Target, a bacterial Xaa-Pro dipeptidase: MTAVTARLPEQFADLEPFARIWSLETGQQRWEQRLRSTMAELQAFYDAVFPRAEAILEYLDPLPLDDLPDQAINLMRLLYSLSIVSMATDLFKQPKTPDSGATYLDWVIEPFP

Starting design, a 65-residue minibinder: GERIAFSLGEVPPDLMPEYLRVMRRIFKLMERLSELRKDSKYVYSFILEQIGNKVELTIIQRKRQ

Folding the sequences together gives this model.
Amino acid sequence: MTAVTARLPEQFADLEPFARIWSLETGQQRWEQRLRSTMAELQAFYDAVFPRAEAILEYLDPLPLDDLPDQAINLMRLLYSLSIVSMATDLFKQPKTPDSGATYLDWVIEPFP
Amino acid sequence: GERIAFSLGEVPPDLMPEYLRVMRRIFKLMERLSELRKDSKYVYSFILEQIGNKVELTIIQRKRQ
Repeated sequence: MTAVTARLPEQFADLEPFARIWSLETGQQRWEQRLRSTMAELQAFYDAVFPRAEAILEYLDPLPLDDLPDQAINLMRLLYSLSIVSMATDLFKQPKTPDSGATYLDWVIEPFP
Repeated sequence: GERIAFSLGEVPPDLMPEYLRVMRRIFKLMERLSELRKDSKYVYSFILEQIGNKVELTIIQRKRQ
């Protein structure tokens, strides 16, 4: 393991600061990060990552999902964080899930991406 | 299997087509990964639908064979 190994592939180096915060191993960790974030922080993440989402998906498309390199895993986890953050920025307009809508999603942490 | 539907709320009309396209692809990736992970008791399907200016997400959870 090299001390200078980036979390993301070079073409996504501009997203590295977000990967350190958001490229988290579990759905629970990503939900908890959202809850401790301000709307301004969530919006900054969304504004940076959402426009790159299709490029990230194209990067991942040819790769074997059952044998991804670490940098590809980090990209994939970043997209999963995007899905959760987009709920707060576009749908809920708050970090916390409303009482009903996403209750099962919050509860289902069995190796759910 | 078990079916759970969520109404996720309103998406700005100008953003709606791009939002659905991107989010459907992300959820499809989640779906494929859930099929490949042998250590999970469950596999998942995700359906993202536009209803007017709102988006609804349906999650289908099935026990792994």

The site on the target combines a largely hydrophobic helical face, edged by acidic E54 and D61, with loops that include F92 and the terminal stretch E110 to P113. The binder lays its helix along that face and brings its strands up to the loops. Every structure and binding outcome here is computed, not measured.

## Variant 1: L33→Y

Problem: In the binder's helix, L33 rests against target M76, Y80 and P113. What happens when it becomes a larger, aromatic tyrosine?

Solution: The variant is more likely to bind, by the model, and becomes the running best. Y33 keeps only M76 of those partners, while binder P12 and Y19 pick up target F92. The local contacts do not explain the gain, which may reflect a small resettling of the interface.

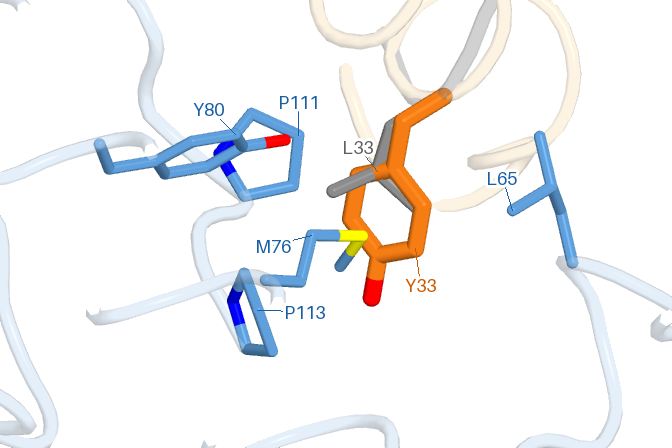
L33→Y near target M76, Y80 and P113, with the old side chain gray, the new one orange and target residues blue. These views use one predicted model apiece and draw its polar contacts as dashes; the description keeps to bonds found in a majority of the models.

## Variant 2: P12→D

Problem: Binder P12, in the loop before the helix, touches target F92. How does aspartate fare there?

Solution: The predicted chance of binding hardly moves, and the running best stands. D12 has no stable partner, and binder Y19 also leaves target F92, so these contacts appear dispensable here.

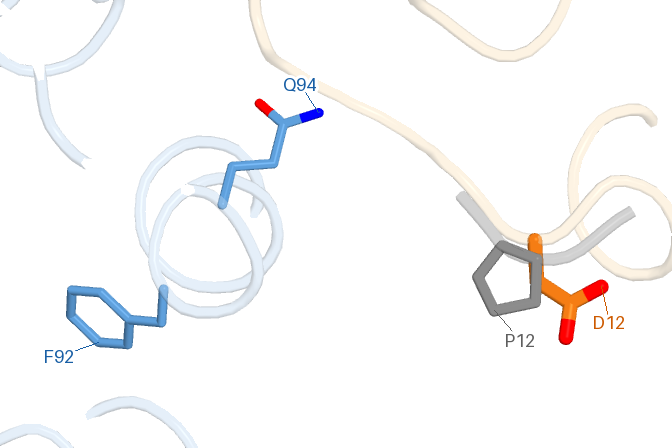
P12→D beside target F92 and Q94.

## Variant 3: S7→F and G9→Y

Problem: On the binder's first strand, S7 makes a backbone hydrogen bond with target G101, and G9 grazes target Q94. What do two aromatic rings do?

Solution: The model finds this variant more likely to bind, so both swaps join Y33 in the running best. F7 nestles among target W31, M87, A102 and L105, and Y9 also meets M87. Covering this hydrophobic patch probably helps, though neither swap can be credited alone.

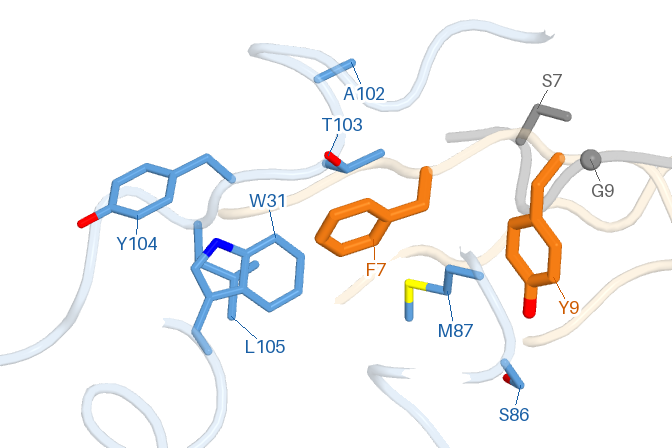
S7→F and G9→Y with target W31, M87, A102 and L105.

## Variant 4: L15→A

Problem: Early in the binder's helix, L15 leans on target F92. What follows from trimming it to alanine?

Solution: Binding is about as likely as before, by the model, and the swap is not kept. A15 makes no lasting contact, suggesting that the leucine contributes little.

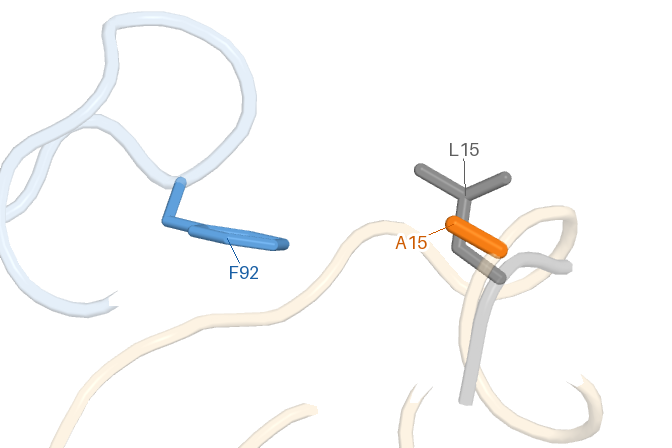
L15→A next to target F92.

## Variant 5: L8→E and E10→D

Problem: On the binder's first strand, L8 brushes target P98 and E10 lies against target Q94. What if one becomes acidic and the other shorter?

Solution: The model sees no real difference, so the running best stays. E8 skims target S100, and D10 moves to target D90. Both positions seem peripheral enough to accept these changes.

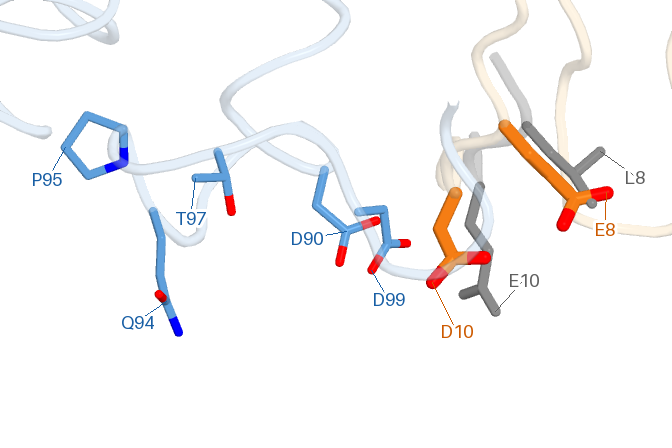
L8→E and E10→D near target D90, Q94 and D99.

## Variant 6: Y19→R

Problem: Y19, in the binder's helix, hydrogen-bonds to target S86 and sits against S86 and F92. How does arginine compare?

Solution: This variant is far less likely to bind, by the model. R19 forms a salt bridge with target D90, hydrogen-bonds to target Y46 and touches target F50, but the binder shifts and its F7 loses target M87. The tyrosine ring probably seats the binder in a way that a flexible, charged chain cannot.

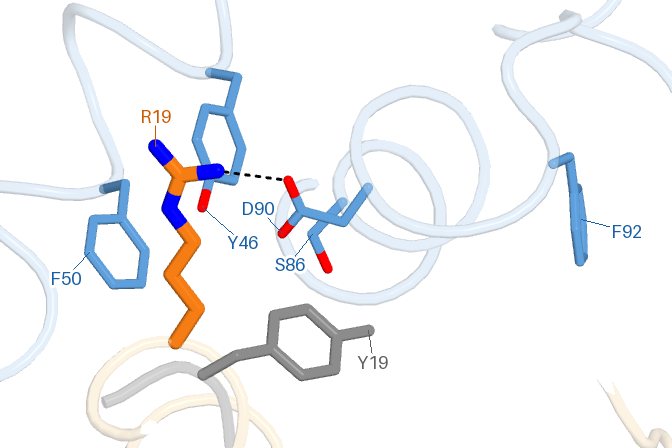
Y19→R among target Y46, F50, S86, D90 and F92.

## Variant 7: R21→Q and F46→Y

Problem: The binder's helical R21 forms a salt bridge with target E54, and its second-strand F46 meets target F112. What comes of removing the charge and adding a hydroxyl?

Solution: The model rates the pair less likely to bind. Q21 holds target E54 by a hydrogen bond only, and binder Y46 loses target F112. Either the missing charge pair or the missing ring contact could be responsible.

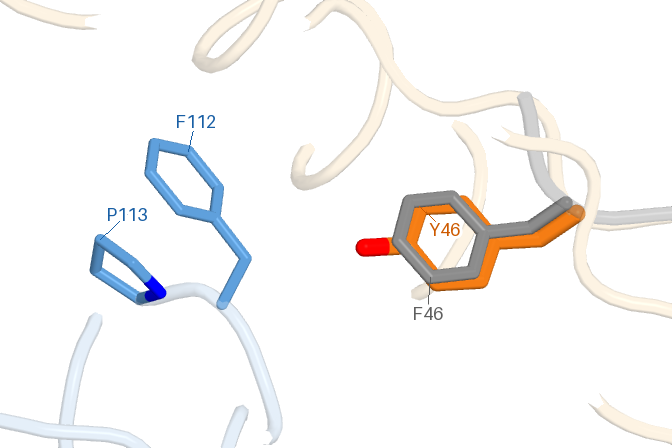
F46→Y beside target F112 and P113.

## Variant 8: V11→G and S40→L

Problem: In the binder's loops, V11 just reaches target F92 and S40 rests on target P111. What if the first shrinks and the second grows?

Solution: Binding becomes much less likely in the prediction. G11 has no steady partner, L40 only grazes target P113, and binder Y9 loses target M87. Glycine may loosen its loop, or leucine may fit poorly in place of serine.

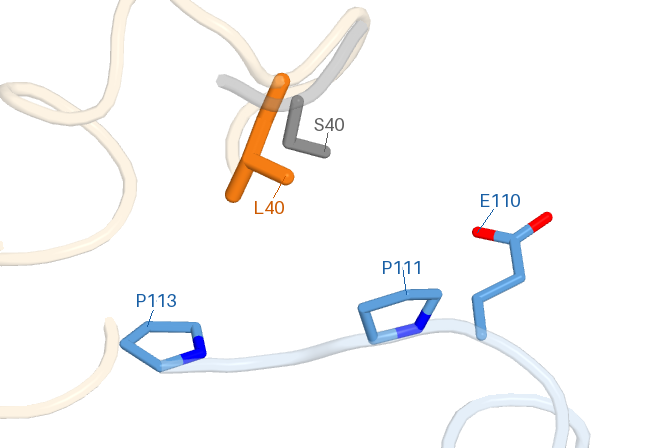
S40→L near target E110, P111 and P113.

## Variant 9: Y33→H and Y44→W

Problem: In the running best, helical Y33 touches target M76 and P113, while second-strand Y44 touches target F112 and P113. How do different rings behave?

Solution: By the model, the variant is about equally likely to bind, and neither swap is carried forward. H33 meets target L65 and M76 and hydrogen-bonds to target Y80, while W44 keeps the tyrosine's partners. Both positions appear to accept another aromatic ring.

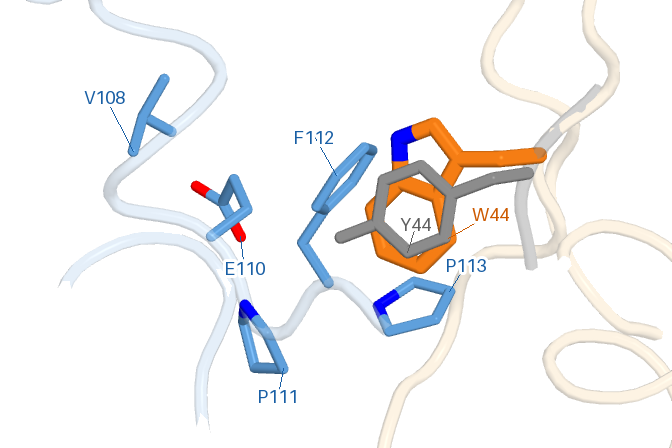
Y44→W with target V108, F112 and P113.

## Variant 10: F6→M and Y42→D

Problem: On the binder's strands, F6 lightly touches target A102 and Y42 lies against target E110. What do methionine and aspartate change?

Solution: They leave the design less likely to bind, by the model. Neither new residue holds a contact. D42 may be repelled by target E110, although the swap at binder position 6 could also contribute.

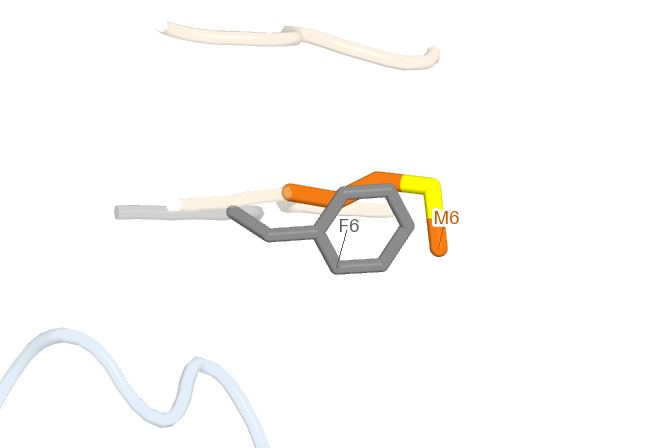
F6→M, with no target residue close enough to draw.

## Variant 11: Y42→A and L57→R

Problem: Binder Y42 meets target E110, and the binder's own L57, on its third strand, meets target M87. What is the effect of alanine and arginine?

Solution: The modelled likelihood of binding falls steeply. Both contacts vanish, the binder moves, and its Y9 also leaves target M87. A charge beside that hydrophobic patch is a plausible cause, as is losing the ring at binder position 42.

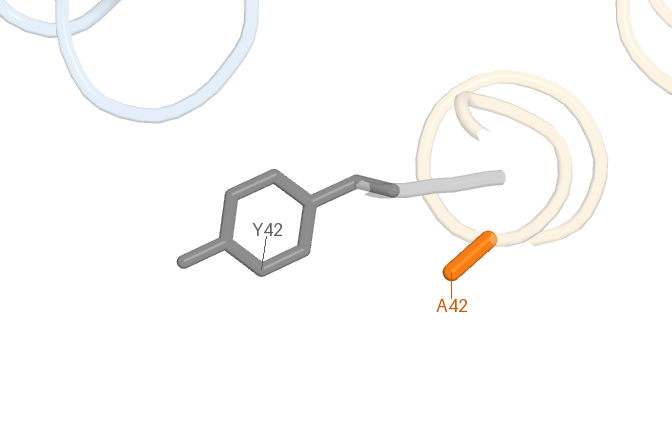
Y42→A, with the old binder laid onto the new pose and no target residue close enough to draw.

## Variant 12: R25→I and L29→W

Problem: In the binder's helix, R25 forms salt bridges with target E54 and D61 and touches target L57, while L29 meets target L65 and M76. How does a more hydrophobic pair fare?

Solution: The model makes it far less likely to bind. I25 keeps only target L57, W29 spreads across target L57, L60, D61, L65 and M76, and binder Y19 loses its hydrogen bond to target S86. The wider packing apparently cannot offset the lost polar bonds, or the tryptophan is itself too bulky.

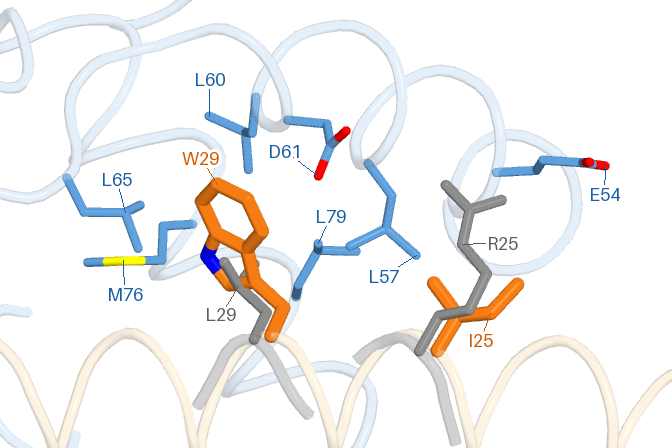
R25→I and L29→W against target E54, L57, D61, L65 and M76.

## Variant 13: V11→W and Q61→E

Problem: The binder's loop residue V11 brushes target F92, and its third-strand Q61 brushes target V108. What happens with added bulk at one and charge at the other?

Solution: Binding is less likely, according to the model. Neither new side chain finds a stable partner, and the binder shifts, its first strand reaching target W107 as F7 leaves target M87. The loop may struggle to house tryptophan, but that swap is not tested alone.

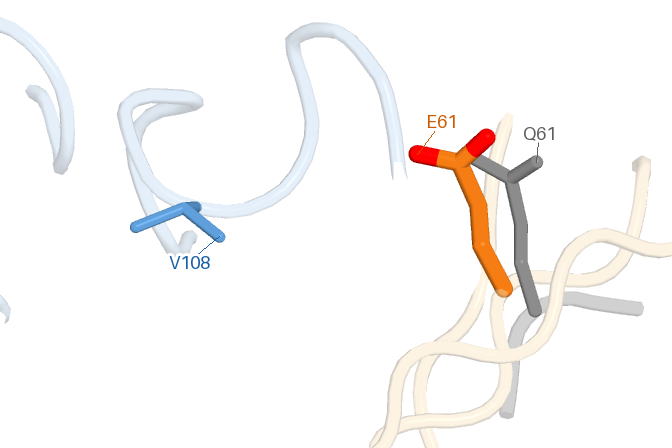
Q61→E near target V108.

## Variant 14: V22→R and R32→E

Problem: Along the binder's helix, V22 sits against target F50 and E54, and R32 against target L65. What if one gains a charge and the other reverses its own?

Solution: The result is much less likely to bind, by the model. R22 touches target F50 and hydrogen-bonds to its backbone but forms no salt bridge with E54, while E32 scarcely reaches target L65. Position 22 may need a compact side chain, and glutamate may be unwelcome near the target's acidic edge.

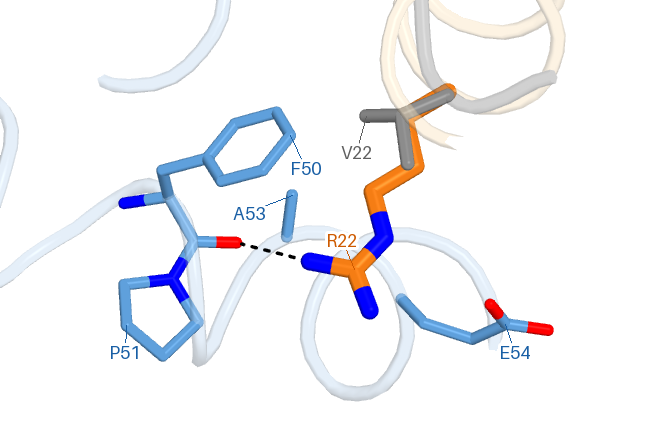
V22→R beside target F50, A53 and E54.

## Variant 15: F7→D and Y33→L

Problem: Binder F7 contacts target W31, M87, A102 and L105, and binder Y33 contacts target M76 and P113. What does aspartate do, paired with the original leucine?

Solution: The model judges binding far less likely. D7 retains only a faint touch on target M87, L33 meets target L65 and M76, and the pose changes. A charge in the hydrophobic patch is probably costly, though undoing the earlier tyrosine swap may add to the loss.

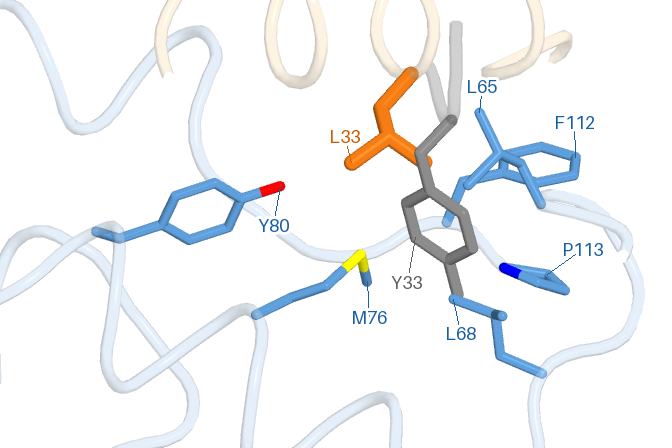
Y33→L among target L65, M76, Y80 and P113.

## Variant 16: P12→M

Problem: Binder P12 rests on target F92. How does a long, flexible methionine fare in this loop?

Solution: This single swap makes the design far less likely to bind, by the model. M12 only skims target L91 and K93, and binder F7 loses target M87. The altered loop may disturb the neighbouring strand.

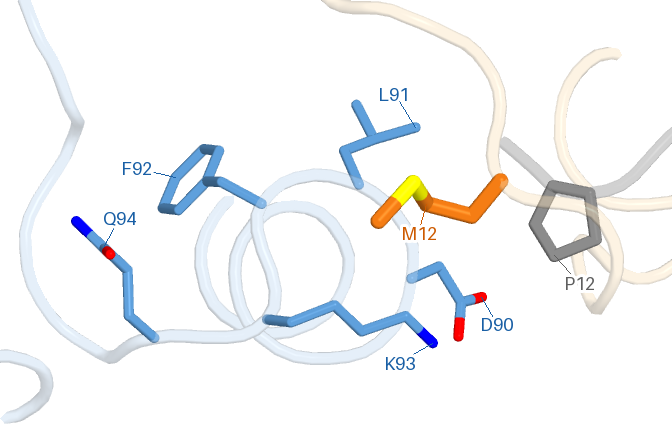
P12→M near target L91, F92 and K93.

## Variant 17: P12→V

Problem: What if the same binder proline, against target F92, becomes a compact, branched valine?

Solution: Again the predicted chance of binding drops sharply. V12 has no lasting contact, and binder F7 and Y9 both leave target M87. Since aspartate also gives up F92 yet is tolerated, loop shape is the likelier explanation: proline and aspartate generally suit turns better than methionine or valine.

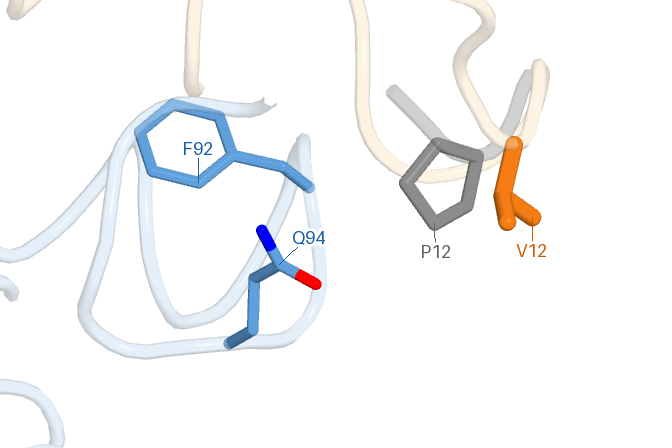
P12→V beside target F92 and Q94.

## Variant 18: R37→F and K41→I

Problem: In the loop after the binder's helix, R37 grazes target P111, F112 and P113, and K41 lies against target E110. What if both turn hydrophobic?

Solution: The variant is about as likely to bind as the running best, by the model, and is not kept. F37 settles on target P111 and P113, while I41 nearly loses target E110. The gain and loss may cancel.

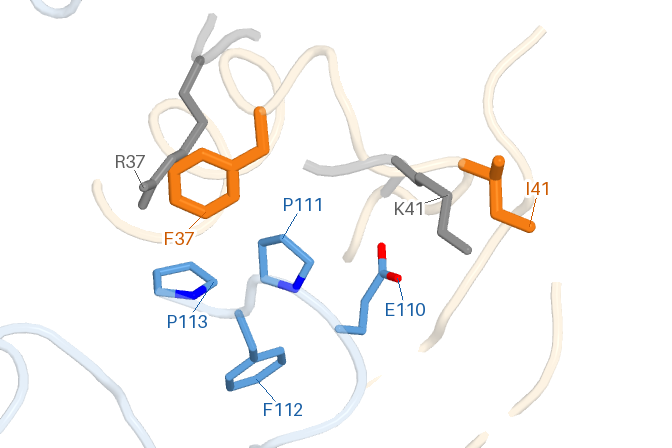
R37→F and K41→I along target E110, P111, F112 and P113.

## Variant 19: A5→S

Problem: A5, on the binder's first strand, has no regular partner on the target. What does adding a hydroxyl do?

Solution: The modelled likelihood of binding is essentially unchanged, and the running best stands. S5 just reaches target A102, probably too lightly to matter.

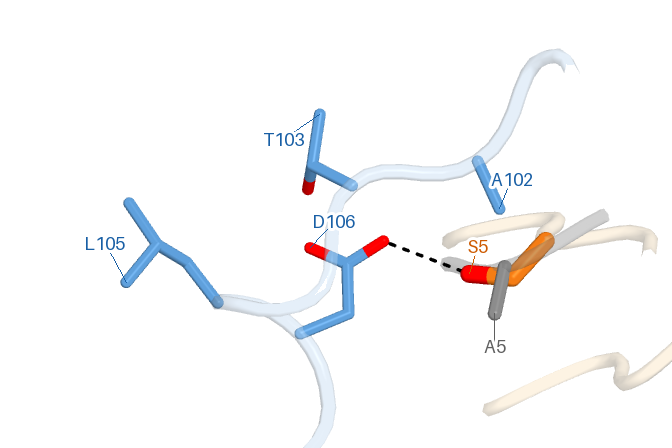
A5→S near target A102, T103 and L105.

## What the predictions favor

The overall best is variant 3, which carries S7→F, G9→Y and L33→Y and is far more likely to bind than the start, by the model.

Its sequence: GERIAFFLYEVPPDLMPEYLRVMRRIFKLMERYSELRKDSKYVYSFILEQIGNKVELTIIQRKRQ

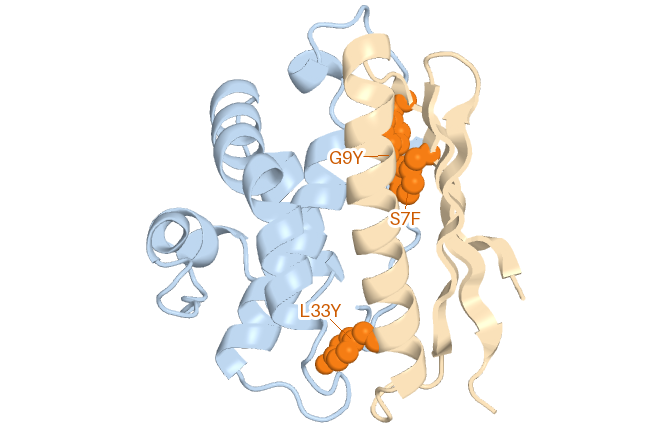
The final complex, with the target pale blue, the binder pale orange and the side chains from S7→F, G9→Y and L33→Y as orange spheres.

The predictions favor a binder that covers two hydrophobic regions. On its strands, aromatic F7 and Y9 join nonpolar L57 around target M87. On its helix, V22, M23, I26, L29 and M30 follow the face formed by target F50, L65, M76, L79 and Y80, with an aromatic ring preferred at binder position 33.

Around this core, the predictions favor binder Y19 hydrogen-bonded to target S86, binder R21 and R25 facing the target's acidic edge, and rings at binder positions 42, 44 and 46 along the target's terminal stretch. Binder position 12 appears to need a turn-friendly residue, such as proline or aspartate. The evidence is most direct at positions 12, 19 and 33, since the other preferences rest on paired swaps or contacts alone.

The predictions argue against arginine at binder position 19 and methionine or valine at 12. More tentatively, they disfavor charges at 7, 22 and 57, glycine or tryptophan at 11, and giving up the helix's salt bridges. A new contact is worth judging by what it displaces, because several variants gain one and are still predicted to be much less likely to bind.